Engineer: A methionine on a loop marks this site on ISG15, a ubiquitin-like modifier from neopterygian fish. The target sequence is: RMQITVKLMTGKECSVDLEPSATVTELKQEVKRLAGIPETSQKLGLNGGGHITVLEDHRTLSDYDLSPARSVVMLVTEPKPTPSEIFLSTHKGQTRTYTFHPDEAVSDFCDRVTRQEGVPRSQQRLIYNGRQLDENKRMSDYGITPQSTVHQTLRLRGG

The binder is a nanobody, numbered sequentially along its chain, and it starts as: QVQLVESGGGLVQAGGSLRLSCAASGSIDGIDQMGWYRQAPGKQRELVAIITFGGNAVYGDFVKGRFTISRGNAKNTVYLQMNSLSVEDTAVYYCAAYSKTRPNILKDYWGQGTQVTVSS

How do they meet?

Analyst: Every structure and outcome here is computed, not measured in an assay. The binder's CDR1 and CDR2 gather around the target loop from Val76 to Pro79, framework Leu47 touches target Met9, and CDR3 follows the target strand from His51 to Val54.

Engineer: What comes of arginine in place of Phe53 and isoleucine in place of Thr101?

Analyst: The pair is predicted to boost binding and enters the parent sequence, the base for further edits. In CDR2, Phe53 only grazes target Glu78, whereas Arg53 hydrogen-bonds to it through the binder backbone. In CDR3, Ile101 rests against target His51, where threonine has no steady partner. Either edit could be responsible.

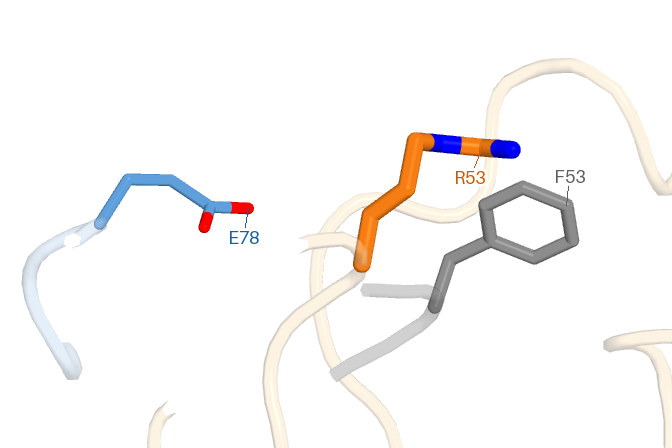
Arginine in place of Phe53 near target Glu78, with the old side chain gray, the new one orange and the target blue. These views use one predicted model apiece and draw its polar contacts as dashes; the text goes by what most predictions agree on, which may be fewer bonds.

Engineer: And leucine in place of Gln33, in CDR1?

Analyst: Predicted affinity increases, so Leu33 joins the parent sequence. It gives up glutamine's hydrogen bond to the target Val76 backbone, but still touches that residue and reaches Met9. Binder Ile50 also gains Met9, though Tyr98 loses target Leu75 and Asn104 its hydrogen bond to target Glu56. Covering the hydrophobic patch seems to outweigh those losses.

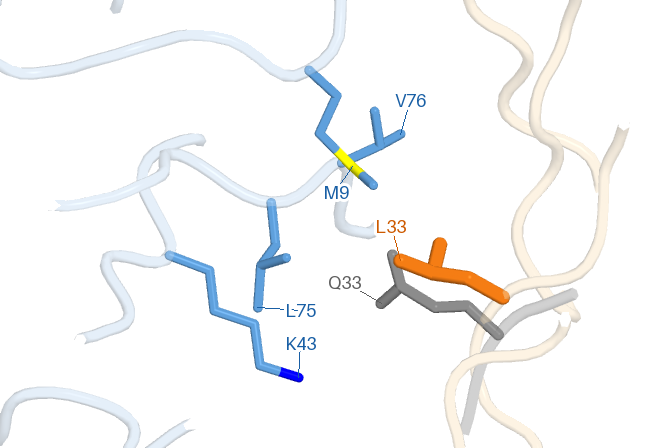
Leucine in place of Gln33, with target Met9, Lys43, Leu75 and Val76.

Engineer: What about tryptophan in place of Leu33 and tyrosine in place of Ile101?

Analyst: That mutant ranks far worse and docks differently. Trp33 contacts target Leu75 and Val76 but leaves Met9, and Tyr101 loses target His51. The larger rings may not fit the parent's arrangement.

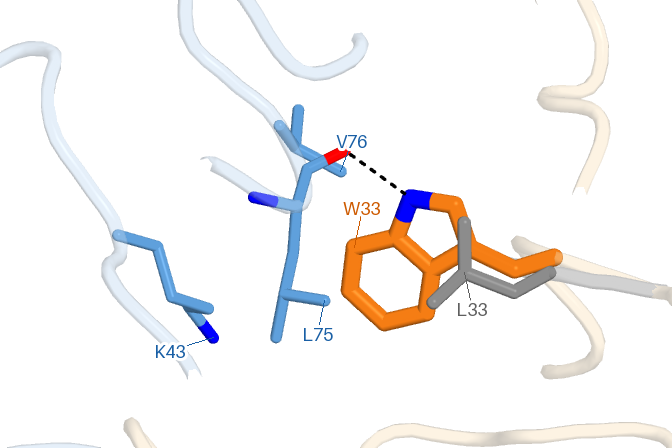
Tryptophan in place of Leu33, overlaid near target Lys43, Leu75 and Val76.

Engineer: Aspartate in place of Tyr59, with isoleucine in place of Leu106?

Analyst: Predicted affinity decreases sharply, and no reliable pose emerges. In the parent sequence, Tyr59 of CDR2 brushes target Thr10, while Leu106 of CDR3 pairs backbones with target Ile52 and leans on Val54. Branching nearer the backbone might disturb that pairing, but the added charge could also matter.

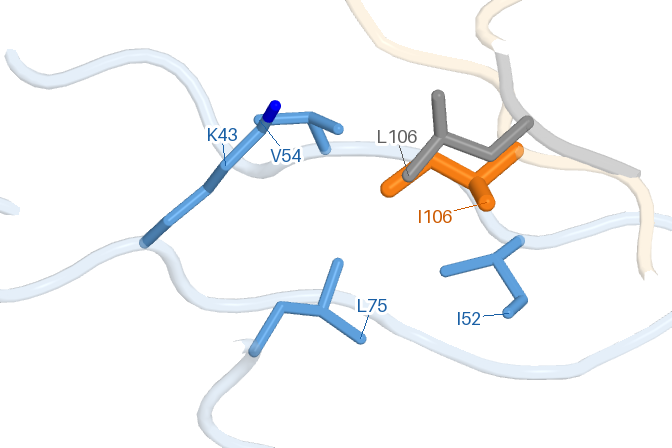
Isoleucine in place of Leu106, overlaid on the parent pose near target Ile52 and Val54.

Engineer: Take tyrosine in place of Arg53, lysine in place of Gly54 and tryptophan in place of Asn104.

Analyst: Together they are predicted to diminish binding greatly. The parent's Arg53 and Gly54 sit by target Glu78, and its Asn104, in CDR3, pairs backbones with target Val54. The mutant's placement is too uncertain to say which contact suffers.

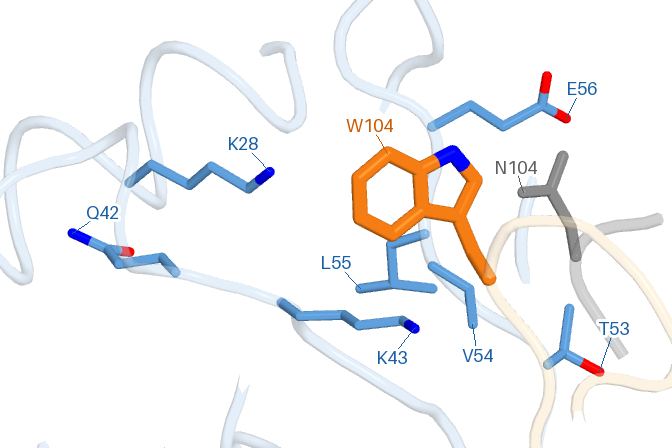
Tryptophan in place of Asn104, overlaid on the parent pose near target Thr53, Val54 and Glu56.

Engineer: How does arginine in place of Gly54 fare?

Analyst: It ranks about the same, and the parent sequence stays. The backbone hydrogen bond to target Glu78 persists, and the new side chain lies against that glutamate with no evident benefit.

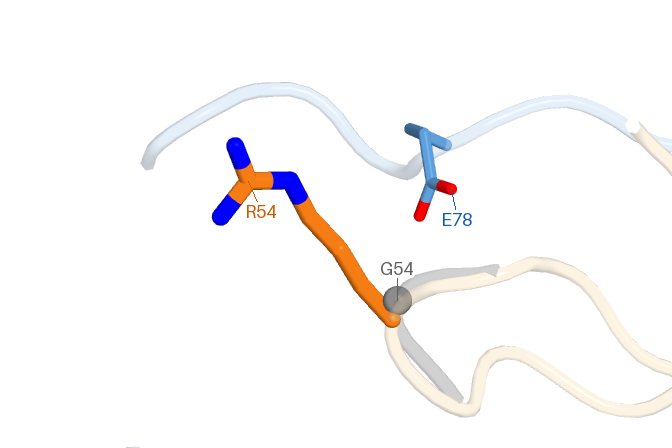
Arginine in place of Gly54, overlaid beside target Glu78.

Engineer: And phenylalanine in place of Asn104?

Analyst: It ranks far worse, with no dependable pose. Asparagine fits against target Val54 and Glu56, and a bulky, nonpolar ring probably suits that strand edge poorly.

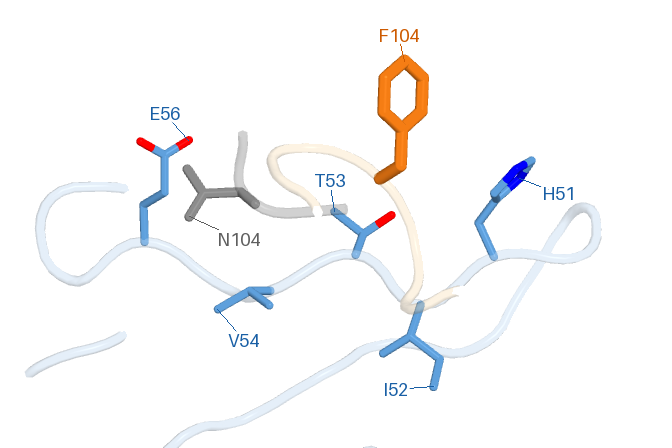
Phenylalanine in place of Asn104, overlaid on the parent pose near target Thr53, Val54 and Glu56.

Engineer: What of isoleucine in place of Leu33 plus leucine in place of Asn104?

Analyst: Predicted affinity decreases steeply, and the docking is uncertain. The edits alter residues facing both target Met9 and target Val54. Leucine is near asparagine's size but lacks its amide, so polarity may matter at 104, although Ile33 confounds the comparison.

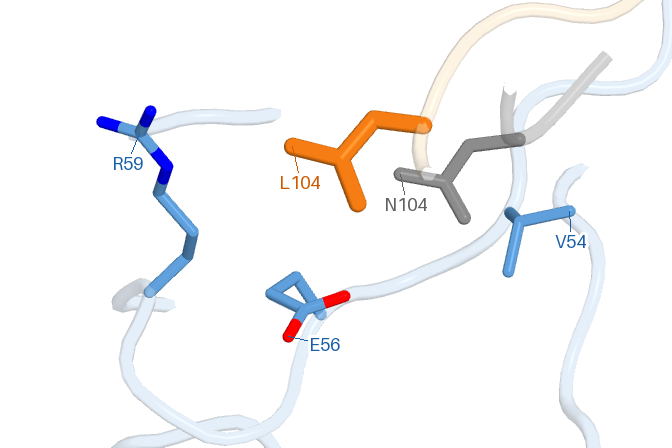
Leucine in place of Asn104, with target Val54, Glu56 and Arg59.

Engineer: Suppose CDR2 has aspartate in place of Ile50, tyrosine in place of Arg53 and glutamine in place of Tyr59.

Analyst: The mutant ranks far worse and cannot be placed reliably. The parent's Ile50 covers target Met9 and Val76, while the other two only skim the target. A charge on that hydrophobic patch is a plausible cause, though not an isolated one.

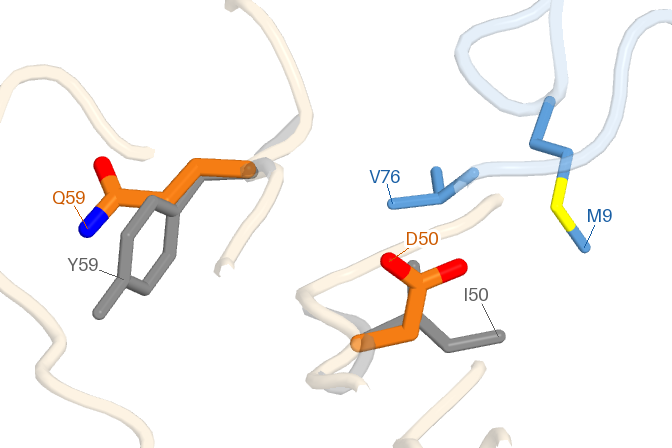
Aspartate in place of Ile50 and glutamine in place of Tyr59, overlaid on the parent pose with target Met9 and Val76.

Engineer: Aspartate in place of Asn104?

Analyst: This edit is predicted to diminish binding greatly. The pose changes, the backbone pairing with target Val54 disappears, and Asp104 lies near target Glu56. Aspartate is shaped much like asparagine, which suggests repulsion between the negative charges.

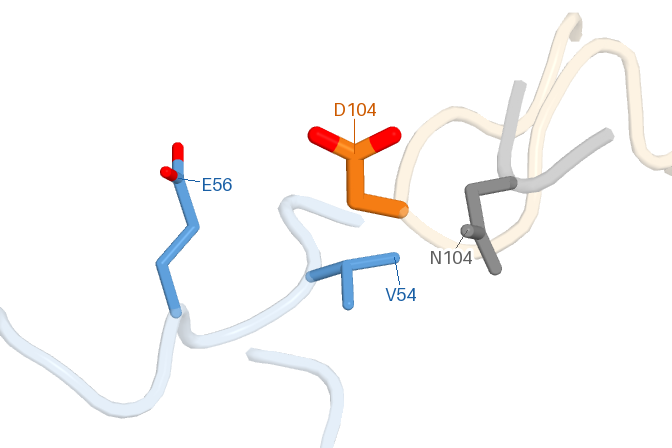
Aspartate in place of Asn104, overlaid near target Val54 and Glu56.

Engineer: How about methionine in place of Leu33 and valine in place of Tyr98?

Analyst: They rank far worse, without a trustworthy pose. In the parent sequence both residues touch target Met9, and Tyr98, in CDR3, also reaches target Ile52. Valine may be too short to span that gap, and methionine's share is unknown.

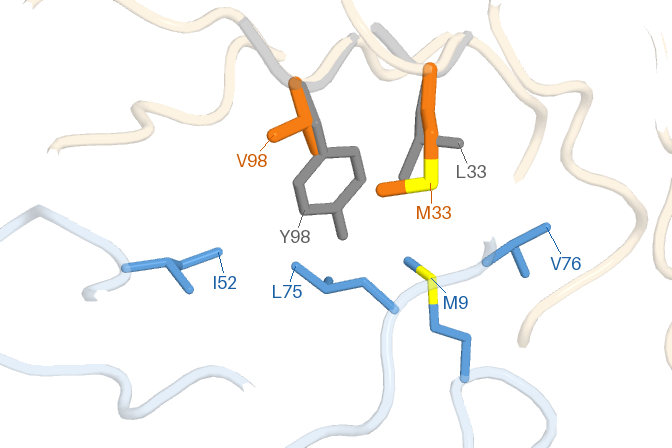
Methionine in place of Leu33 and valine in place of Tyr98, overlaid on the parent pose near target Met9, Ile52 and Val76.

Engineer: Consider aspartate in place of Leu33, serine in place of Arg53 and methionine in place of Gly55.

Analyst: Predicted affinity decreases a great deal. None of the new residues holds a steady contact. Positions 53 and 55 lose only a light touch on target Glu78, so removing leucine from target Met9 and Val76 seems the likelier cost.

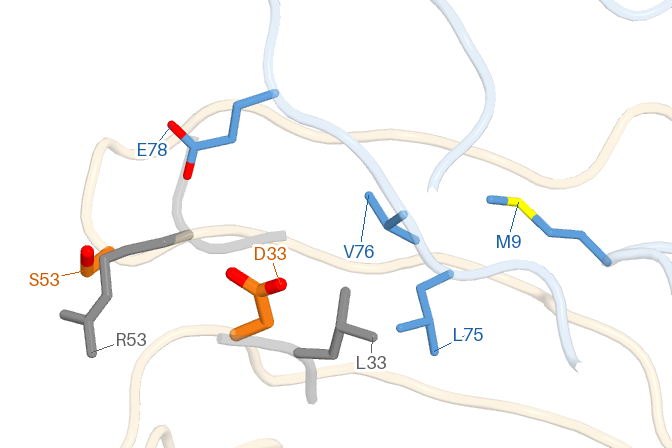
Aspartate in place of Leu33 and serine in place of Arg53, with target Met9, Val76 and Glu78.

Engineer: And threonine in place of Ile105, in CDR3?

Analyst: It ranks far worse, in a different pose. Isoleucine lies across target His51 and Thr53, while threonine finds no lasting contact. The smaller, polar side chain presumably covers too little of the strand.

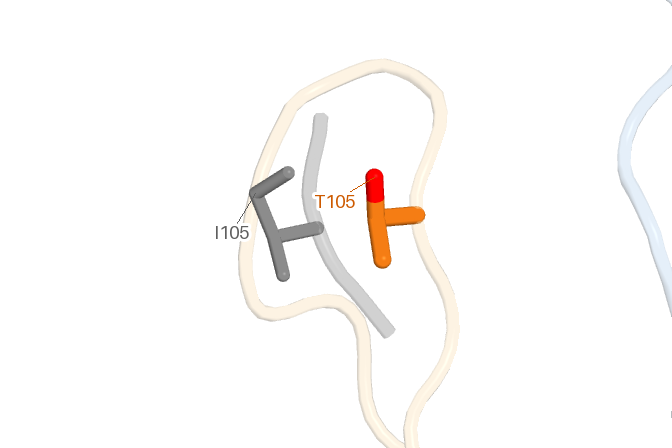
Threonine in place of Ile105, with the parent overlaid on the mutant's pose.

Engineer: What follows from isoleucine in place of Leu33, serine in place of Thr52 and leucine in place of Asp108?

Analyst: The combination is predicted to diminish binding sharply. In CDR2, Ser52 keeps the hydrogen bond to target Glu78 but loses Thr77, and in CDR3, Leu108 gains a backbone bond with target Gly50. Binder positions 33 and 98 both lose target Met9, which may outweigh that gain.

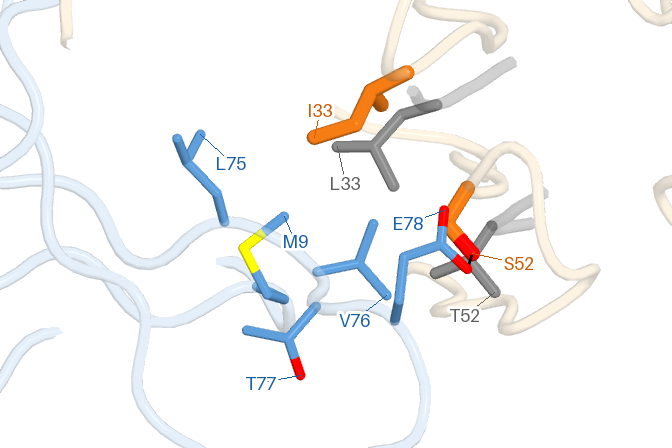
Serine in place of Thr52 and isoleucine in place of Leu33, with target Met9, Val76 and Glu78.

Engineer: Tyrosine in place of Ile50?

Analyst: Predicted affinity decreases greatly. Tyr50 still touches target Met9 and Val76 and even hydrogen-bonds to the Val76 backbone. However, binder Leu33 loses both residues and Thr52 loses Val76, so the ring appears to crowd out its neighbors.

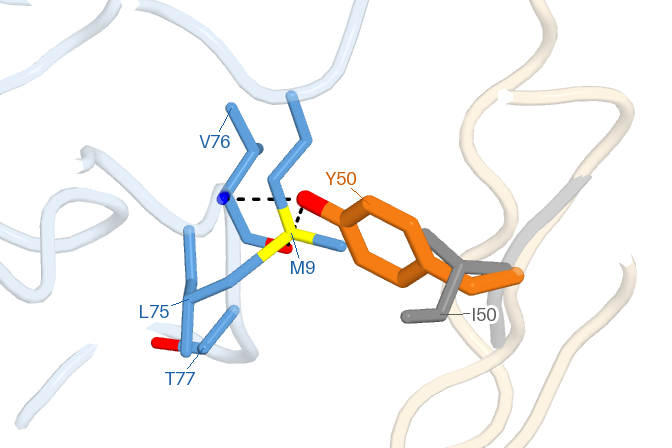
Tyrosine in place of Ile50, overlaid near target Met9, Leu75, Val76 and Thr77.

Engineer: What about isoleucine in place of Leu33 with proline in place of Ile105?

Analyst: That pair ranks far worse, and its pose is unresolved. Proline may distort CDR3 where isoleucine meets target His51 and Thr53, but Ile33 could also weaken the contact with target Met9.

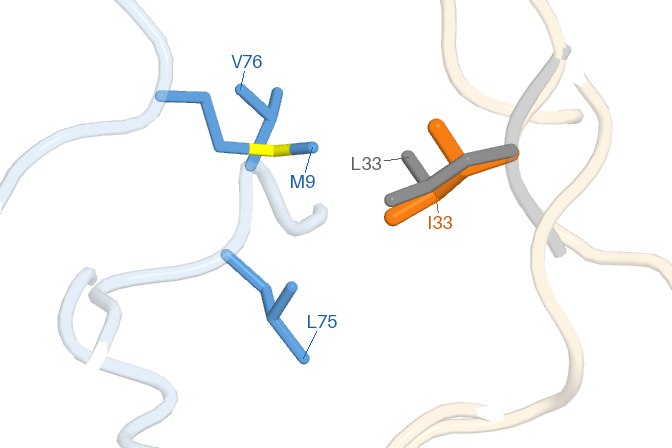
Isoleucine in place of Leu33, overlaid on the parent pose near target Met9, Leu75 and Val76.

Engineer: And isoleucine in place of Asp32, arginine in place of Gly54 and arginine in place of Asn56?

Analyst: This mutant ranks better, and all three edits are kept. In CDR1, Ile32 gives up a salt bridge with target Lys43. In CDR2, Arg54 lies against target Glu78, while Arg56 retains the hydrogen bond to the target Thr77 backbone and adds packing against Val76 and Pro79. Binder Asn104 regains its hydrogen bond to target Glu56, though Thr52 loses some packing. Since Arg54 alone changes little, the benefit probably involves Arg56, Ile32 or the combination.

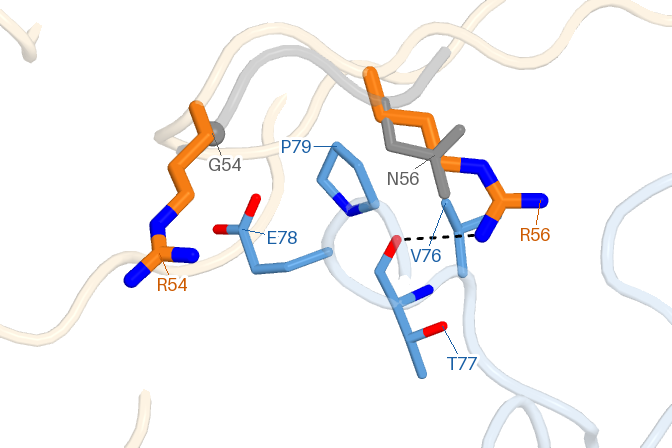
Arginine in place of both Asn56 and Gly54, with target Val76, Thr77, Glu78 and Pro79.

Engineer: Which design ranks best overall?

Analyst: That one, carrying Ile32, Leu33, Arg53, Arg54, Arg56 and Ile101. It ranks far better than the start, with a confidently predicted interface. Its sequence is: QVQLVESGGGLVQAGGSLRLSCAASGSIDGIILMGWYRQAPGKQRELVAIITRRGRAVYGDFVKGRFTISRGNAKNTVYLQMNSLSVEDTAVYYCAAYSKIRPNILKDYWGQGTQVTVSS

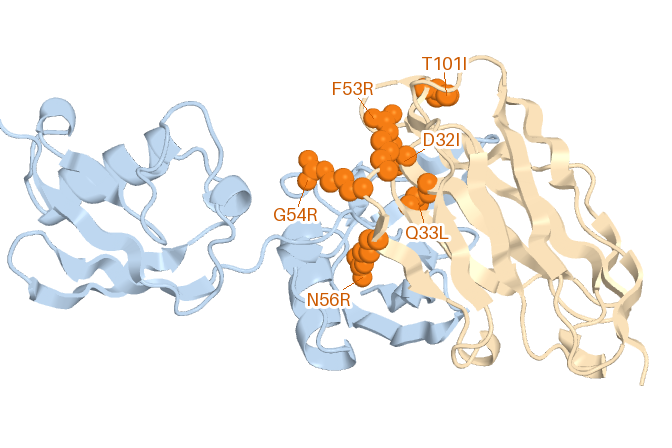
The whole final complex, with the target pale blue, the binder pale orange and side chains that differ from the start as orange spheres.

Engineer: So what does this target want from a binder?

Analyst: The predictions favor closely fitting hydrophobic side chains over target Met9 and Val76: leucine at binder position 33 and isoleucine at 50, flanked by Leu47, Val58 and Tyr98. Along the target strand, they favor backbone pairing through binder Asn104 and Leu106, with a small neutral amide at 104 and hydrophobic bulk at 105. Around target Glu78, binder Thr52 supplies a hydrogen bond, and there is room for arginines at 53, 54 and 56.

The clearest things to avoid are tyrosine at 50, phenylalanine or aspartate at 104, and threonine at 105. Replacing Leu33 also looks risky, although that evidence comes only from combined edits. An extra hydrogen bond does not appear to repay disturbed packing around target Met9.